Side-chain substitutions in a nanobody directed at a mycobacterial EthD domain

The nanobody covers a largely helical surface of an EthD domain-containing protein from Mycobacterium, where leucines and other nonpolar residues lie among charged side chains and an adjoining loop. Plausible as they may seem, all structures and binding effects described here are computed, and none is measured.

Target sequence: MAGKGIFLVVSRPTSPEDDVEFNRWYNEHHVPDSLLLPGFVRARRFRLAKEQLLPERATAPGFEYVTIYEIDDVDLVPDARALLPRLMGVSAQFFTDALDRDTMRAFVFEQVADIDEPTVLPDGVAALADVPSPSSP

Starting nanobody: QVKLEESGGGLVQAGGSLRLSCAASGSISSLIIVGWFRQAPGKEREFVADILVTSGRTYYADSVKGRFTIYRDNYKNTVYLQMNSLKPEDTAVYYCNALKFKSVDEYWGQGTQVTVSS

Numbering runs sequentially along each chain, not by an antibody convention. Each candidate is made from the template, the best design so far, and replaces it only if predicted to bind better. Substituted residues always belong to the binder.

(1) Asp50Ser/Val104Leu alters a CDR2 aspartate that forms a salt bridge with target Arg86 and a CDR3 valine resting against target Asp79. The predicted verdict on binding is much worse. No reliable pose emerges, but losing the charge that complements Arg86 is a plausible cause.

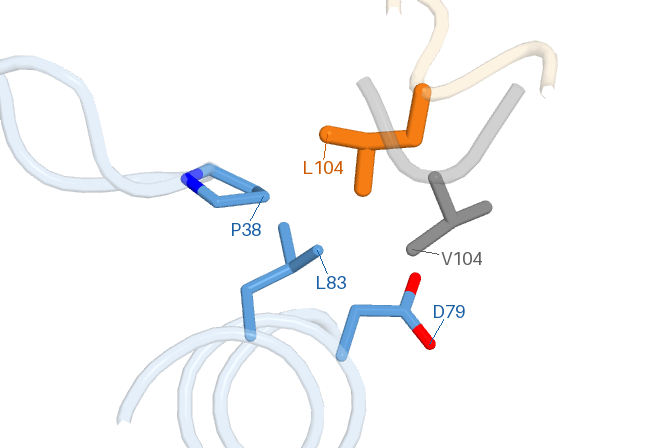
Val104Leu on the template's pose near target Pro38, Asp79 and Leu83, with old side chains gray, new ones orange and target residues blue. Only one of the repeated predictions is pictured each time, with dashes for its possible hydrogen bonds; the text follows the consensus of the predictions, so the two can differ.

(2) Ile33Leu/Asn97Arg changes a CDR1 isoleucine lying against target Arg86 and Leu87, and a CDR3 asparagine hydrogen-bonded to Arg86. If the pair is introduced, binding is predicted to weaken sharply. The new contacts are uncertain, though one arginine would probably repel the other.

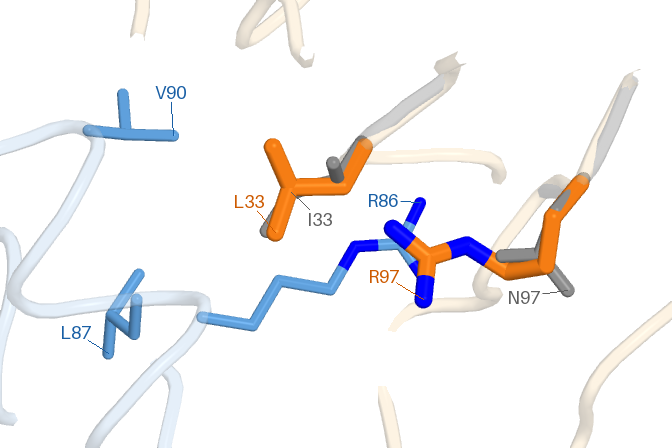
Ile33Leu/Asn97Arg on the template's pose, with target Arg86, Leu87 and Val90.

(3) Asp50Tyr/Thr58Ala replaces the acidic partner of target Arg86 and a CDR2 threonine linked to target Gln93 by a backbone hydrogen bond. Binding is expected to fall far below the template's. The model cannot place this variant securely. Alanine could preserve a backbone bond, so the bulky, uncharged tyrosine is the likelier liability.

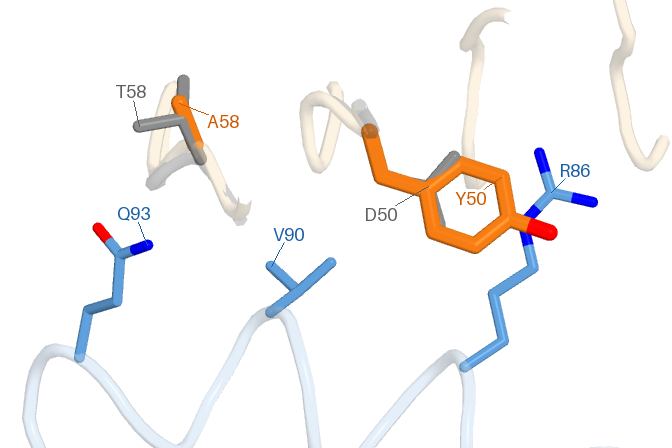
Asp50Tyr/Thr58Ala on the template's pose, with target Arg86, Val90 and Gln93.

(4) Ile33Leu/Asp50Gly changes two residues that meet target Arg86, by packing and by charge respectively. In the prediction, this binder badly underperforms the template. Its pose is unresolved, but serine, tyrosine and glycine at position 50 all forfeit the salt bridge, suggesting a shared cause that the accompanying substitutions leave unproven.

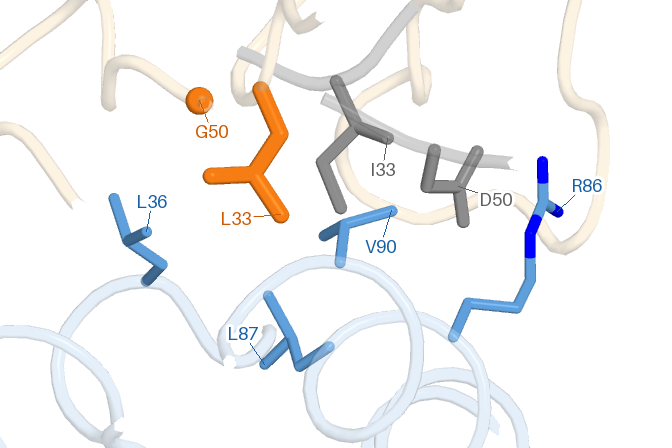
Ile33Leu/Asp50Gly with target Leu36, Arg86, Leu87 and Val90.

(5) Val34Ile/Asn97Glu enlarges a CDR1 valine that only grazes target Arg86 and acidifies that arginine's hydrogen-bond partner. Following these substitutions, predicted binding is reduced. No dependable contacts can be assigned. Although its charge suits arginine, glutamate may be too long here, or isoleucine may crowd position 34.

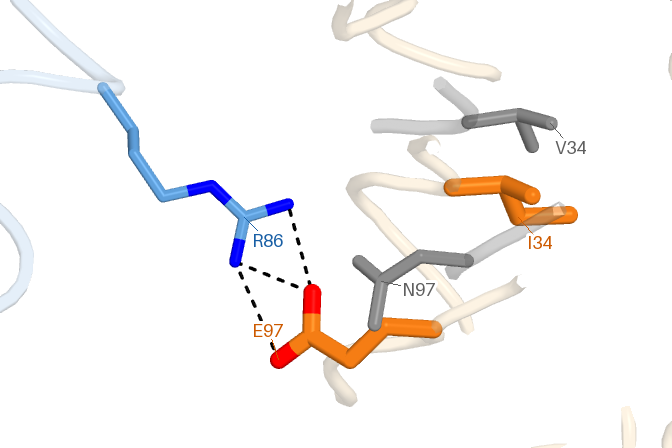
Val34Ile/Asn97Glu with target Arg86.

(6) Arg57Tyr/Lys102Met removes two basic side chains. Arg57 in CDR2 forms a salt bridge with target Asp33, hydrogen-bonds to His29 and leans on Phe94, while Lys102 in CDR3 hydrogen-bonds to the backbone of target Phe40. Modelled engagement of the target wanes markedly. The pose is indeterminate, but tyrosine cannot form the salt bridge, nor can methionine's side chain donate a hydrogen bond, so either loss could matter.

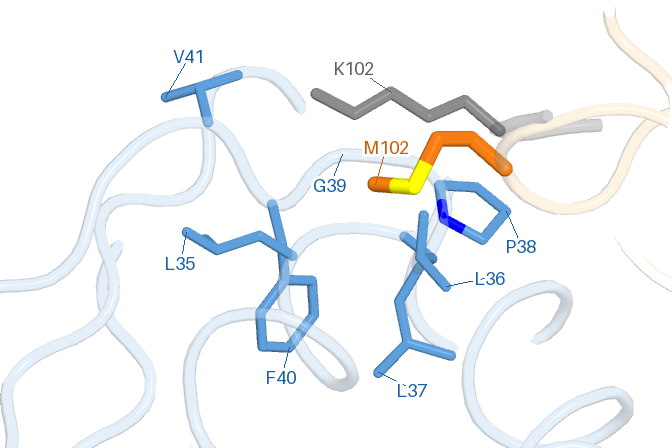
Lys102Met on the template's pose, beside the target segment from Leu35 to Val41.

(7) Asn97Met/Glu106Ile replaces the asparagine bonded to target Arg86 and a CDR3 glutamate at the edge of contact with it. The computed verdict on binding is far worse. There is no trustworthy structure, although nonpolar side chains would presumably leave the arginine's charge poorly compensated.

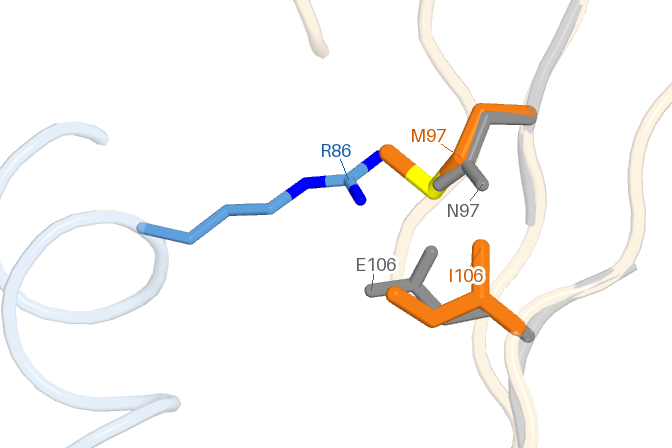
Asn97Met/Glu106Ile on the template's pose, with target Arg86.

(8) Tyr59Glu/Asn97Ser exchanges a CDR2 ring lying over target Gly89 and Val90 and shortens the hydrogen-bond partner of Arg86. If both are introduced, binding is expected to weaken greatly. The geometry stays uncertain. Glutamate may cover the nonpolar patch poorly, and serine may fall short of the arginine.

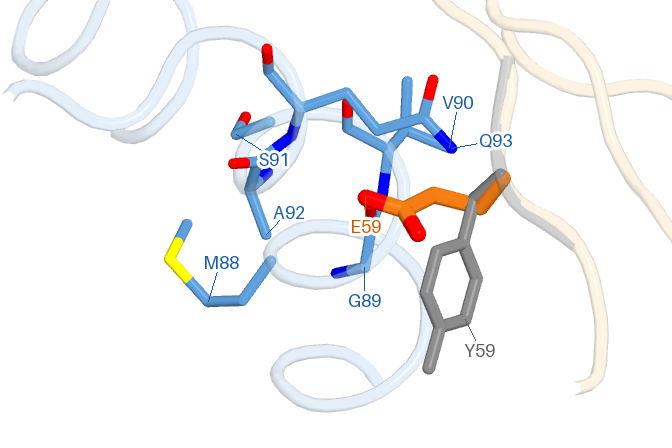
Tyr59Glu on the template's pose, beside the target segment from Met88 to Gln93.

(9) Lys102Ala/Ser103Arg changes the lysine bonded to the backbone of target Phe40 and a neighboring serine that brushes target Pro38 and Leu83. Binding is expected to drop steeply relative to the template. No convincing pose results. As with methionine, the lysine's hydrogen bond cannot form, and a positive charge one position along may be no replacement.

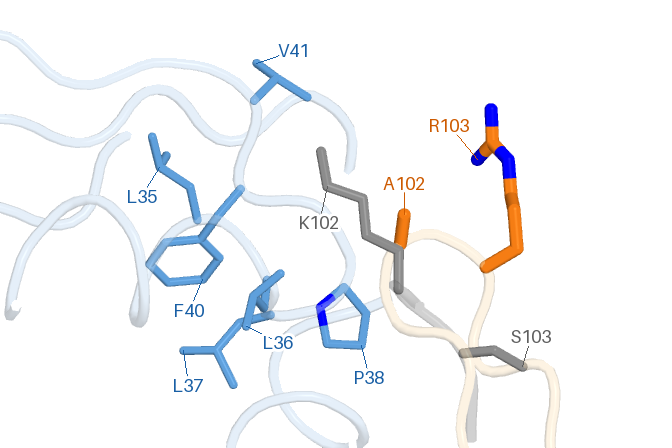
Lys102Ala/Ser103Arg with target Leu35, Leu36, Leu37, Pro38, Phe40 and Val41.

(10) Ile33Tyr/Thr58Lys puts a ring where isoleucine meets target Arg86 and Leu87, and a positive charge where the backbone bonds to target Gln93. This binder is predicted to underperform the template by a wide margin. Without a settled pose, contacts do not explain the result.

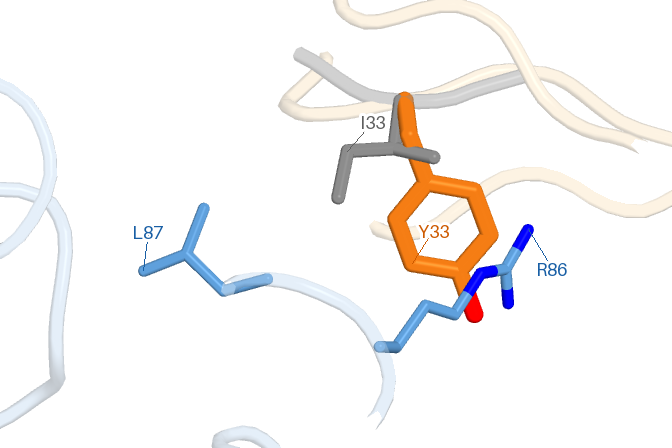
Ile33Tyr on the template's pose, with target Arg86 and Leu87.

(11) Ile33Tyr/Asn97Asp combines the same replacement beside target Arg86 and Leu87 with an acid in place of the asparagine bonded to Arg86. Predicted binding is enhanced, and both substitutions enter the template. Asp97 forms a salt bridge with Arg86, and Tyr33 lies against Arg86 and Val90. Binder Lys102 gains packing with target Leu36, while framework Phe37 loses its contact with Arg86. Aspartate adds charge without glutamate's extra length, which may explain the gain, though neither substitution is tested alone.

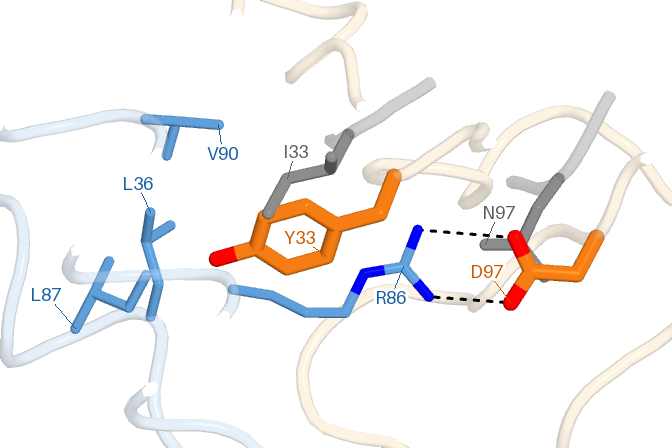
Ile33Tyr/Asn97Asp with target Leu36, Arg86, Leu87 and Val90.

(12) Asp97Tyr/Leu99Tyr replaces the new salt-bridge partner of target Arg86 and a CDR3 leucine packed against the same residue. Predicted engagement wanes considerably. The variant has no well-defined pose, but the rings may crowd the arginine while depriving it of a countercharge.

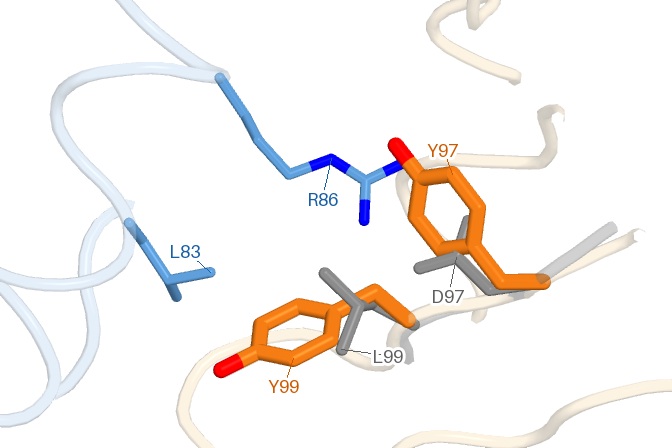
Asp97Tyr/Leu99Tyr on the template's pose, with target Leu83 and Arg86.

(13) Tyr33Ile/Val34Met restores isoleucine where tyrosine contacts target Arg86 and Val90, and lengthens the valine that skims Arg86. The predicted verdict on binding is much worse. No firm contacts are available to account for it, though methionine could disturb the nanobody's own packing.

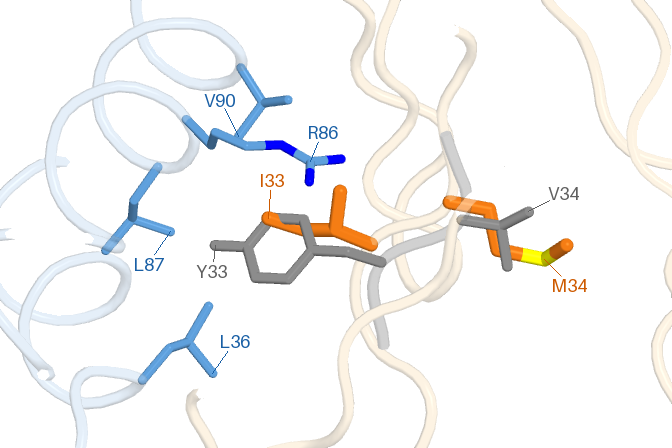
Tyr33Ile/Val34Met with target Leu36, Arg86, Leu87 and Val90.

(14) Ile32Val/Val34Met trims a CDR1 isoleucine resting on target Leu36 and again lengthens the valine near Arg86. With this pair, binding is predicted to weaken severely. The pose is again uncertain, and suspicion falls on Met34, which the preceding candidate shares.

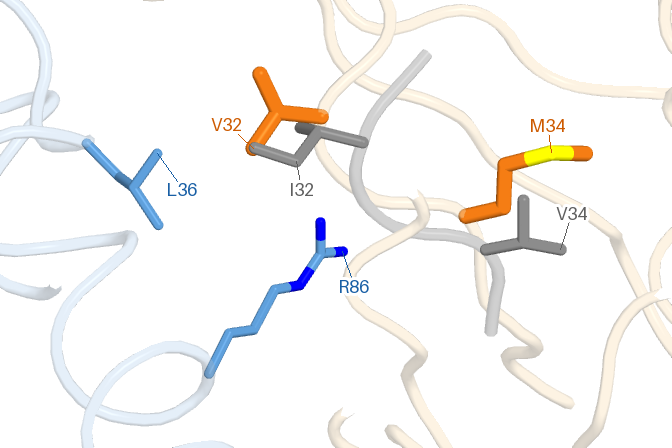
Ile32Val/Val34Met with target Leu36 and Arg86.

(15) Ile32Val/Tyr33Ile reduces both the side chain on target Leu36 and the one on Arg86 and Val90. Binding is expected to increase relative to the template, and both substitutions are retained. Val32 only grazes Leu36, while Ile33 keeps the tyrosine's partners. Binder Phe37, Leu99 and Phe101 gain packing with target Arg86, Leu83 and Leu37, respectively; binder Leu52, Lys102 and Val104 lose it with target Leu36, Pro38 and Leu83. Smaller CDR1 side chains may let the interface settle differently. Since each substitution fared poorly alongside Val34Met, methionine is the probable liability in those pairs.

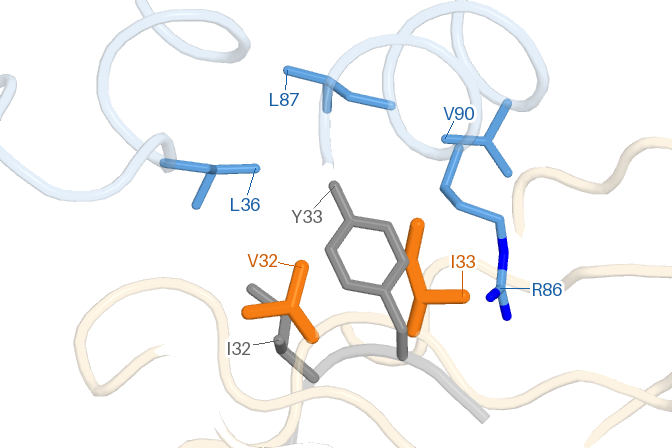
Ile32Val/Tyr33Ile with target Leu36, Arg86, Leu87 and Val90.

Candidate 15 is the best design overall, differing from the start only by Ile32Val/Asn97Asp. It is predicted to bind far better than the starting nanobody, through an interface modelled with moderate confidence.

Final nanobody: QVKLEESGGGLVQAGGSLRLSCAASGSISSLVIVGWFRQAPGKEREFVADILVTSGRTYYADSVKGRFTIYRDNYKNTVYLQMNSLKPEDTAVYYCDALKFKSVDEYWGQGTQVTVSS

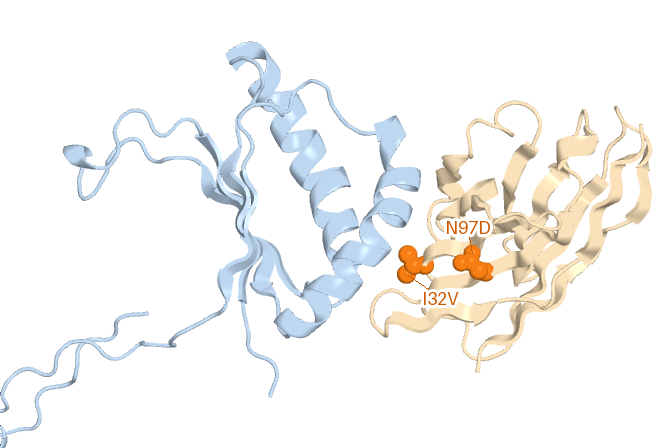
The final complex, with the target pale blue, the binder pale orange and side chains that differ from the start as orange spheres.

The predictions favor a binder organized around target Arg86, with Asp50, Asp97 and Glu106 supplying salt bridges and Ile33, Phe37 and Leu99 packing against it. Nonpolar surfaces carry the flanks: binder Leu52 and Tyr59 cover target Val90, Phe101 meets target Leu36, Leu37, Leu83 and Leu87, and Val104 rests on target Pro38 and Asp79. Long basic side chains suit the outer positions, where binder Arg57 pairs with target Asp33 and Lys102 hydrogen-bonds to the backbone of target Leu35, Leu37 and Phe40.

Although paired substitutions limit individual attribution, the predictions also favor compact, branched residues at binder positions 32 to 34. They argue against enlarging Val34, removing the charge at 50, 57 or 102, and placing a basic, aromatic or nonpolar side chain at 97, where a short acid appears the best match for the target's arginine.